Client: How does a small helical binder grip a surface where greasy side chains lie among charged ones? The target is a DUF4142 domain-containing protein from Sphingomonas.

Target sequence: MSRRETGIRTSAVFLAGAFAASGLWPLAAQQAGSRQTREFVQAAAQSDTFEELEAQTVLGQSADPQIRAFAQQMIEAHMQTTAALAAATMRAGLEPPSKAMSSDQAQWLGALQSVRGPEFDRLYVRQQVLAHRSALITEQRYASGGDQLDVKLAAASATPIIASHLQMAEQMQAKFGG

Starting minibinder: MKFKISENQIKLFREMREYLKELAKKKGIDVEDVDAEFDYMEKQLNKAMKSGGDYEKQLDILEEAFDAFYEKYVKLQ

This is the structural model for those sequences.
């Protein structure tokens, strides 16, 4: 009894996050949200999934230490932004977003997976610059004009992270060509 | 290798254009001054989506449009 009670108490906030991460949302509290908020939450969640899958591809195919270090940061950071978004949508009583990539993101990932050697690293960096520029603007727009407070704060928190990633990707693009 | 610019990417470009106009309006800058060049670029994106093509060429088209947009965006920050 005390072992389970102690574990439950220690993990109370984490269990709520774990339910959000696993997709086991409280159905009675869920709502669709405004169109603005639904579209942002979906776009942000899809972006995180795309970045994580791209980075996993890099770790399987690239030998360049800088490219691999950037990919490792993408996995770690976008897992954190995923968790923050999930917590924000749960606090807002919103339906969880789909974690499936958009069809264009799947196409980009497939293109990356079909390339080998130095062309792989160059393509990854080109995709990362484009993706992070788009993500930065999407996040900043919602952080400034979003109509749901919890999600707005999550967007504001993600903005400097994405800006830092963009800066890193742009520096790599100058080095690796593109 | 074949690649196709998607409707979602063009929709994103349109949404970014609308946001740029919102930012310009907030700063009292003429909306036309910040938006005028993007009609051509959106037209190029639509053509690329319909035709498909070589991956490098399609990515070049995306990069050109989004780079030009991003340049304006940074100036409005």
């Amino acid at each position: 009894m005390s072992r389970r009670e102690t574990g439950i108490r220690t993990s109370a906030v984490f269990l709520a996050g774990a339910f959000a991460a696993s997709g086991l949302w409280p159905l009675a509290a869920q709502q669709a949200g405004s169109r603005q908020t639904r579209e942002f939450v979906q776009a942000a969640a899809q972006s995180d999934t795309f970045e994580e899958l791209e980075a996993q591809t890099v770790l399987g195919q690239s030998a360049d230490p800088q490219i691999r270090a950037f990919a490792q940061q993408m996995i770690e950071a976008h897992m954190q932004t995923t968790a923050a978004l999930a917590a924000a949508t749960m606090r807002a009583g919103l339906e969880p977003p789909s974690k499936a990539m958009s069809s264009d993101q799947a196409q980009w990932l497939g293109a990356l997976q079909s390339v080998r050697g130095p062309e792989f690293d160059r393509l990854y960096v080109r995709q990362q610059v484009l993706a992070h520029r788009s993500a930065l603007i999407t996040e900043q727009r919602y952080a400034s004009g979003g109509d749901q407070l919890d999600v707005k704060l999550a967007a504001a928190s993600a903005t400097p992270i994405i800006a830092s990633h963009l800066q890193m990707a742009e520096q790599m693009q100058a080095k690796f060509g593109g | 290798m074949k690649f196709k610019i998607s409707e979602n990417q063009i929709k994103l470009f349109r949404e970014m254009r609308e946001y740029l106009k919102e930012l310009a309006k907030k700063k009292g800058i003429d909306v036309e001054d910040v938006d005028a060049e993007f009609d051509y670029m959106e037209k190029q994106l639509n053509k690329a989506m319909k035709s498909g093509g070589d991956y490098e060429k399609q990515l070049d088209i995306l990069e050109e449009a989004f780079d030009a947009f991003y340049e304006k965006y940074v100036k409005l920050q």

Consultant: It has to cover the nonpolar parts without stranding the charges. The target's W108, L130 and I137 share this largely helical site with E39, D104, R126, R133 and R141, and the binder meets them mainly through helices 1 and 3. All structures and outcomes here are computed, not measured. Each mutant is compared with the parent, meaning the best design so far.

Client: F3H with Q9K in the binder: keep or toss, binding-wise?

Consultant: Toss; predicted binding worsens sharply. In the parent, loop residue F3 lies against the target's Q107 and W108, and Q9 in helix 1 against D104. The mutant cannot be placed reliably. Histidine may be a poorer partner for tryptophan, but either mutation could be responsible.

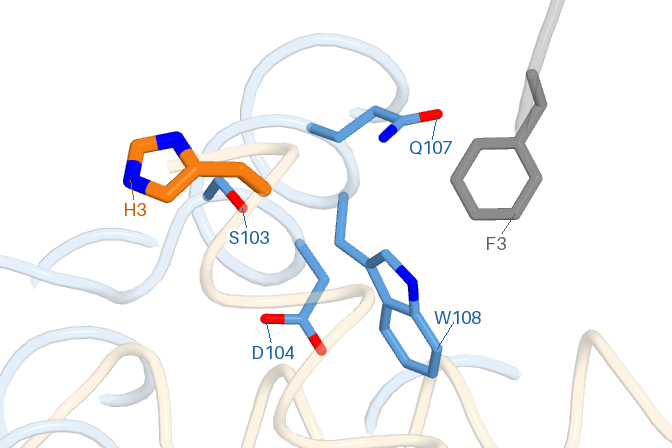
F3H overlaid on the parent's pose near Q107 and W108, with the old side chain gray, the new one orange and target residues blue. In every panel, a dashed line is a polar contact in that particular model; the text goes by what most predictions agree on, which may be fewer bonds.

Client: Does Y70D leave binding unchanged?

Consultant: No, predicted binding goes up greatly, and this becomes the parent. Y70, in helix 3, rests on the target's R133 and L166. Aspartate gives up that packing for a salt bridge with R133. The binder's Y19 and Y73 lose contacts while N8, L12 and F66 gain some, but the likeliest reason is that a carboxylate suits this arginine better than a ring does.

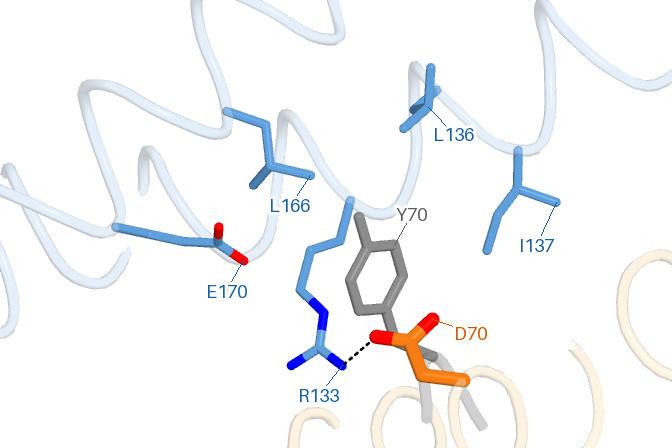
Y70D with the target's R133, I137 and L166.

Client: For Y19F, which way does binding move, if at all?

Consultant: There is no clear predicted change, so the parent stays. Y19 in helix 1 leans on the target's R141, and phenylalanine keeps that contact while adding Q140. The hydroxyl seems dispensable.

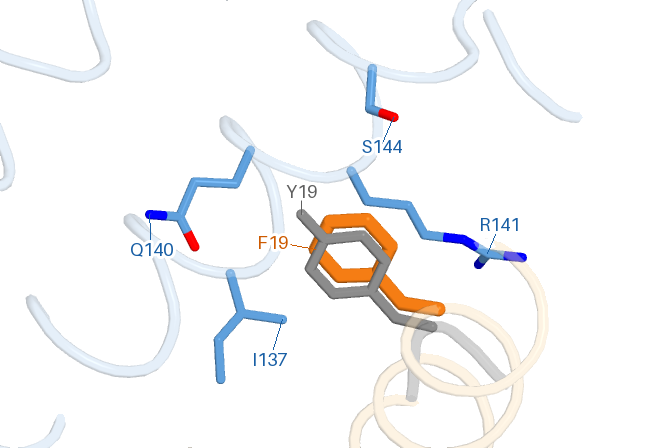
Y19F with the target's Q140 and R141.

Client: Do K11R and F66L together raise, lower or preserve binding?

Consultant: They raise it in the prediction, and both carry forward. In helix 1, K11's salt bridge with the target's E39 gives way to R11 packing on A43. In helix 3, leucine keeps F66's contacts with L130 and R133, including a backbone hydrogen bond, but drops S134 and I137. The binder's E15 also gains a hydrogen bond to T138 and no longer sits near the like charge of E39. The helices may settle better, though neither mutation can take sole credit.

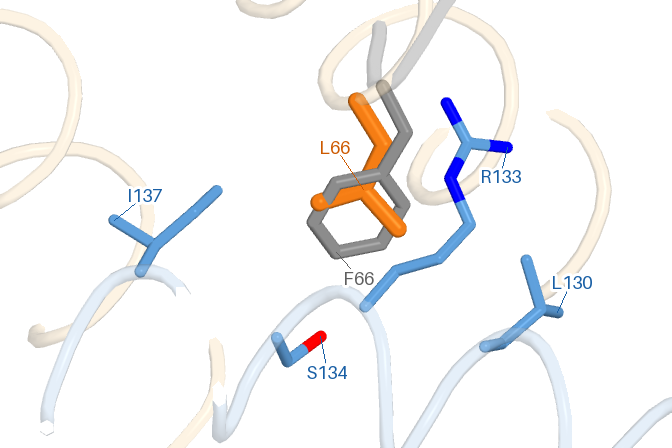
F66L with the target's L130, R133, S134 and I137.

Client: N8F with L66Q: keep or toss?

Consultant: Toss; modelled binding is far worse. In helix 1, N8's backbone hydrogen bond to the target's D104 is replaced by phenylalanine packing on A43 and S102. Q66 retains leucine's contacts and adds a hydrogen bond to the L130 backbone, while E15 loses the target's T138. Burying a polar amide may cost more than the new bond repays, but N8F could also be to blame.

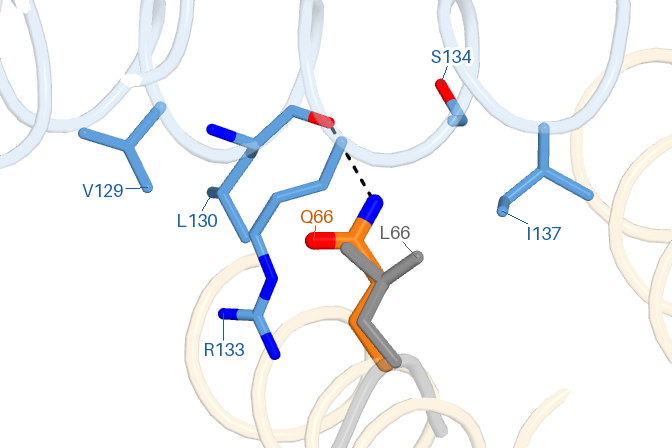
L66Q with the target's L130 and R133.

Client: Is binding unchanged by N8H with L59D?

Consultant: No, it is predicted to fall steeply, and no dependable pose emerges. In the parent, N8 bonds to the target's D104, and L59 in helix 3 nestles against W108, R126 and L130. Despite the nearby arginine, aspartate probably suits that greasy pocket poorly, although its effect is not separated from that of N8H.

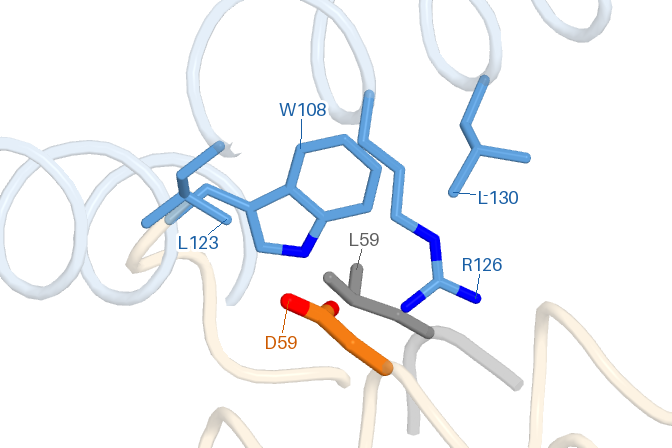
L59D overlaid on the parent's pose near the target's W108, R126 and L130.

Client: What direction does binding take with Y19F plus F69Y?

Consultant: Upward: predicted binding improves, and both join the parent. F19 extends tyrosine's contact with the target's R141 to Q140 and S144. Y69, in helix 3, sits on I137 just as phenylalanine does. Y19F alone is neutral in an earlier parent, which hints at F69Y or the combination, but the contacts show no role for the new hydroxyl.

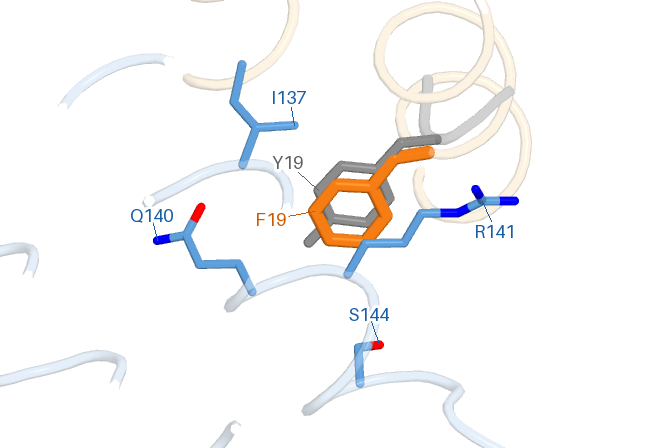
Y19F with the target's Q140, R141 and S144.

Client: Does K26L raise, lower or preserve binding?

Consultant: It roughly preserves predicted binding, and the parent stays. K26 in helix 1 donates a hydrogen bond to the target's S144, whereas leucine makes no lasting contact. That peripheral bond is probably worth little, since water can replace it.

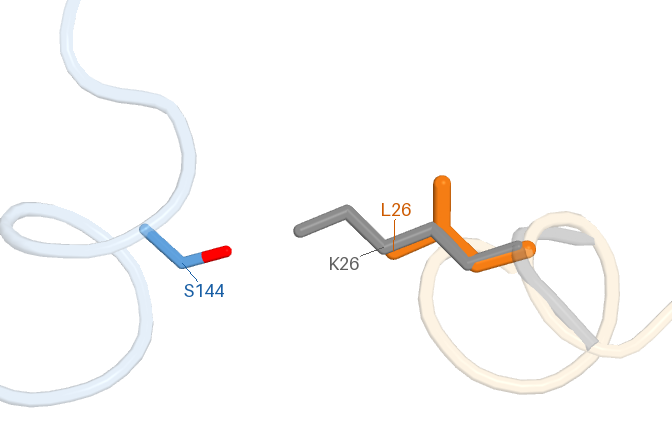
K26L with the target's S144.

Client: Keep or toss L62K with L66K?

Consultant: Toss; computed binding worsens drastically, with no trustworthy pose. These helix 3 leucines cover the target's W108, L130 and R133. Two lysines would bring charge onto nonpolar surface and close to an arginine, which plausibly explains the loss.

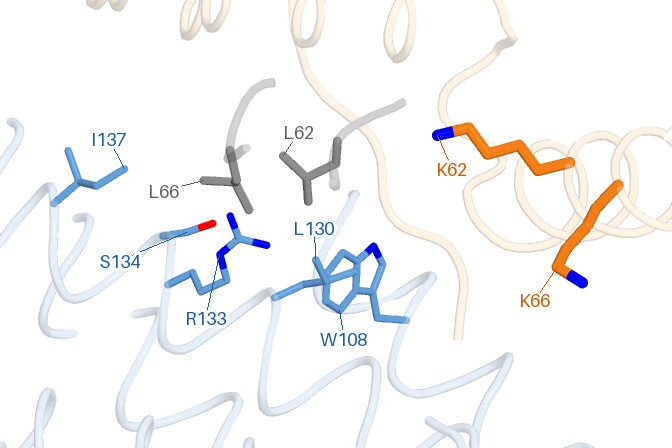
L62K and L66K overlaid on the parent's pose near the target's W108, L130 and R133.

Client: Do N8S and L66R leave binding as it is?

Consultant: No, predicted binding goes down heavily, and the mutant finds no convincing placement. The parent's N8 touches the target's S102 and hydrogen-bonds to D104, while L66 lies on L130 and R133. Serine may be too short, and arginine may be repelled by R133; their shares are unknown.

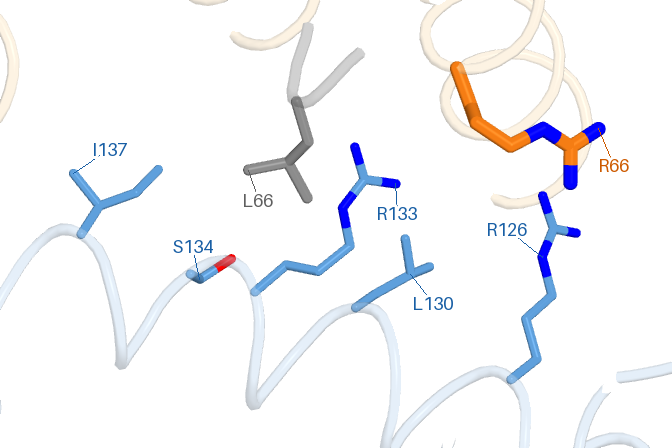
L66R overlaid on the parent's pose near the target's L130 and R133.

Client: Which way, if any, does S6T move binding?

Consultant: Downward: predicted binding deteriorates, so serine stays. Both residues, in the loop before helix 1, hydrogen-bond to the target's D104, and threonine also touches S103. However, the binder's R11 loses E39 and T138, and E15 loses I137. The extra methyl may nudge helix 1 out of place.

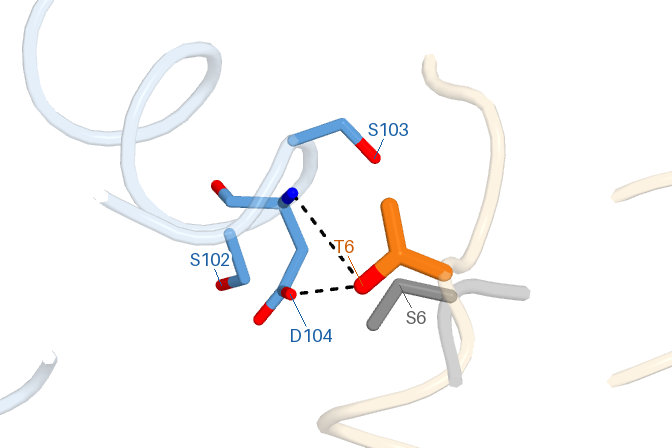
S6T with the target's S103 and D104.

Client: Is binding raised, lowered or preserved by Q9R?

Consultant: Lowered, in the prediction, so glutamine stays. Arginine keeps Q9's packing on the target's D104 and adds a salt bridge, but the binder's E15 loses I137 and Q58 loses its hydrogen bond to Q107. Accommodating the longer side chain may cost more than the charge pair gains.

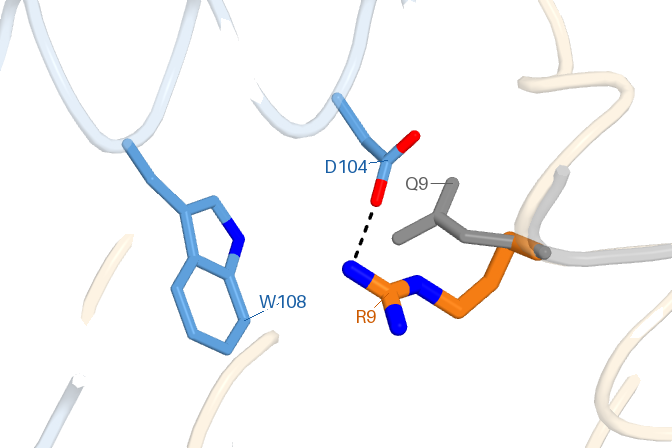
Q9R with the target's D104 and W108.

Client: M16H with N46K: keep or toss?

Consultant: Toss; predicted binding is much worse. M16 in helix 1 rests on the target's I137, whereas histidine holds no stable contact. The pose shifts, and the binder's N8 and R11 lose contacts too. Position 46, in helix 2, has no regular target partner either way, so suspicion falls on M16H, without proof.

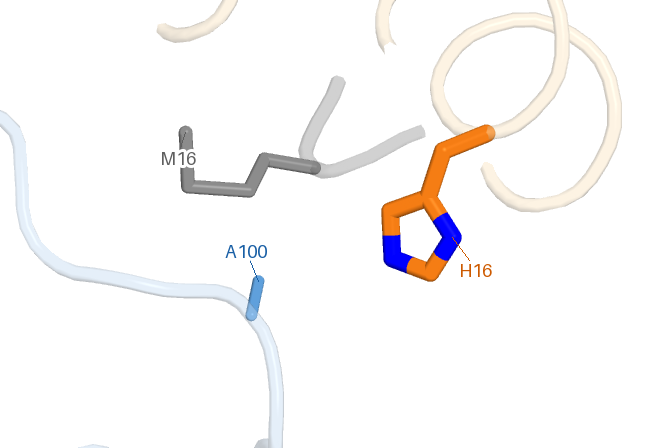
M16H with the parent overlaid on the mutant's pose, near the target's A100.

Client: Does E56D leave binding unchanged?

Consultant: Yes, essentially unchanged in the prediction, and the parent stands. E56 in helix 3 bridges to the target's R122 and R126, while the shorter aspartate only grazes R126. The binder's D60 and E63 also pair with R126, which may make E56 expendable.

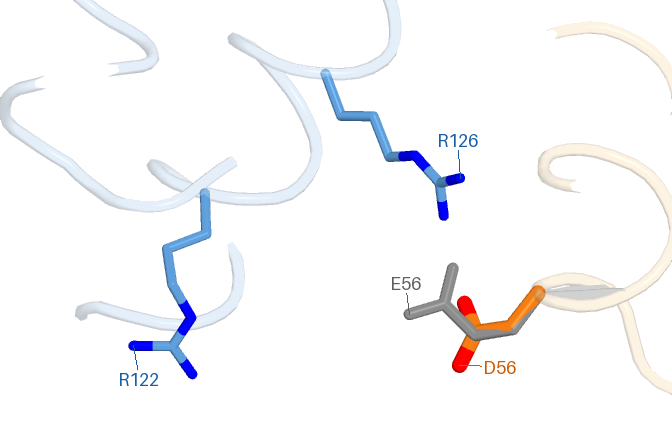
E56D with the target's R122 and R126.

Client: In which direction does E15A take binding?

Consultant: Neither; predicted binding is about level, so E15 remains. From helix 1 it contacts the target's I137, T138 and R141, with a hydrogen bond to T138. Alanine scarcely reaches them, but the binder's R11 finds Q42 and Q46, and E18 packs on R141, perhaps compensating.

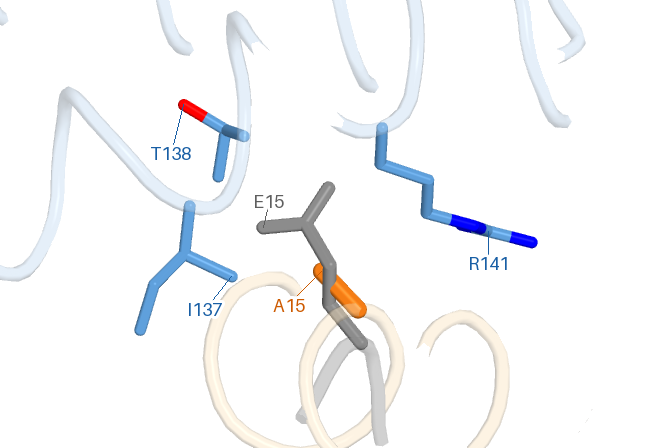
E15A with the target's I137, T138 and R141.

Client: Do E18D and L66E raise, lower or preserve binding?

Consultant: They lower predicted binding severely, leaving no reliable pose. The parent's E18, in helix 1, pairs with the target's R141, and aspartate may fall short. E66 would complement R133 but put a charge against L130. Position 66 seems to need nonpolar character more than any particular charge, though every polar replacement comes with a second mutation.

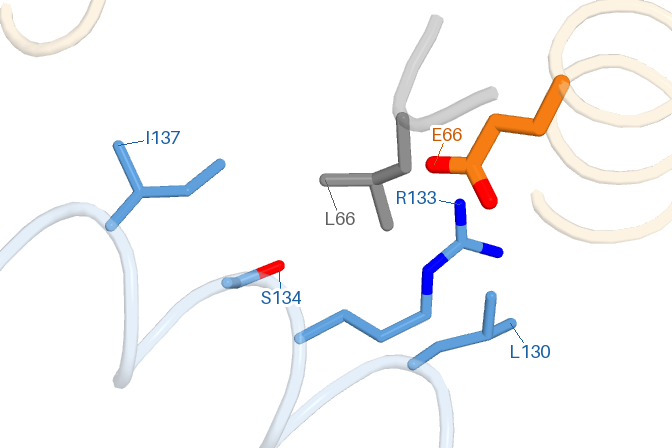
L66E overlaid on the parent's pose near the target's L130 and R133.

Client: Keep or toss M16H with Q58A?

Consultant: Toss; binding is expected to be far weaker. Histidine here keeps methionine's contact with the target's I137 and adds S134. Alanine removes the hydrogen bond from Q58, in helix 3, to Q107, and R11 loses E39, A43 and T138. Both M16H mutants fare badly, suggesting that a polar ring is a poor substitute for flexible methionine, but neither isolates it.

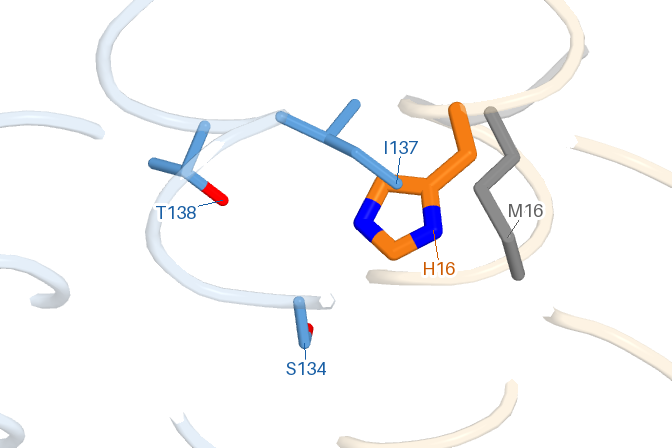
M16H with the target's S134 and I137.

Client: Do K26L and Y73N leave binding unchanged?

Consultant: No, predicted binding drops a long way. Position 26 again loses the target's S144. Y73 in helix 3 only brushes Q140, asparagine makes no persistent contact, and F19 comes away from Q140 and S144. K26L alone is neutral, which implicates Y73N or the pairing. Y73's faint contact does not explain this; it may brace the binder itself.

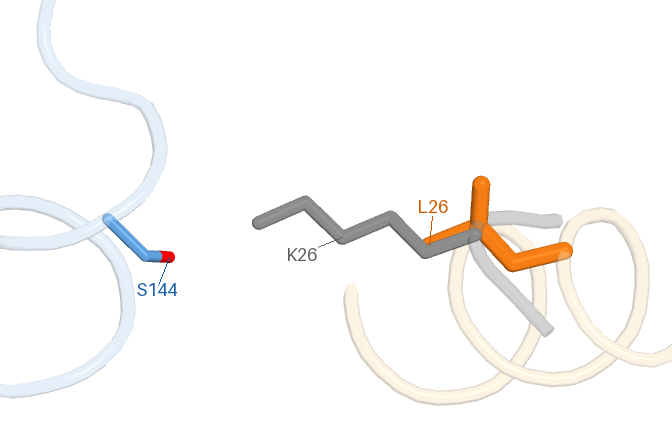
K26L with the target's S144.

Client: Which design comes out best overall?

Consultant: The one carrying K11R, Y19F, F66L, F69Y and Y70D. It is predicted to bind far better than the start, with a confidently modelled interface.

Final sequence: MKFKISENQIRLFREMREFLKELAKKKGIDVEDVDAEFDYMEKQLNKAMKSGGDYEKQLDILEEALDAYDEKYVKLQ

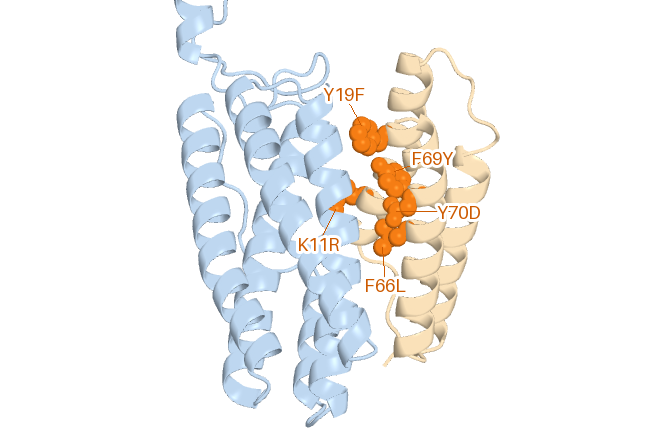
The final complex, with the target pale blue, the binder pale orange and side chains that differ from the start as orange spheres.

Client: So what does this target want from a binder?

Consultant: The predictions favor a nonpolar center bordered by acids. The binder's L59, L62 and L66 cover the target's W108 and L130, supported by Y55, while M16 and Y69 cover I137. Aspartate at 70, facing R133, is the clearest single gain. D67 shares that arginine, D60 and E63 meet R126, and E18 and E22 meet R141 alongside F19. Near the target's D104, the predictions favor modest, neutral polar side chains, as in S6, N8 and Q9.

They argue against extra bulk at binder positions 6 and 9 and, on evidence from paired mutations, against polar or charged residues at 16, 59, 62 and 66 or losing the ring at 73. Positions 15, 26 and 56 look more forgiving. An added salt bridge or hydrogen bond does not guarantee better predicted binding, so judge it by what happens across the whole interface.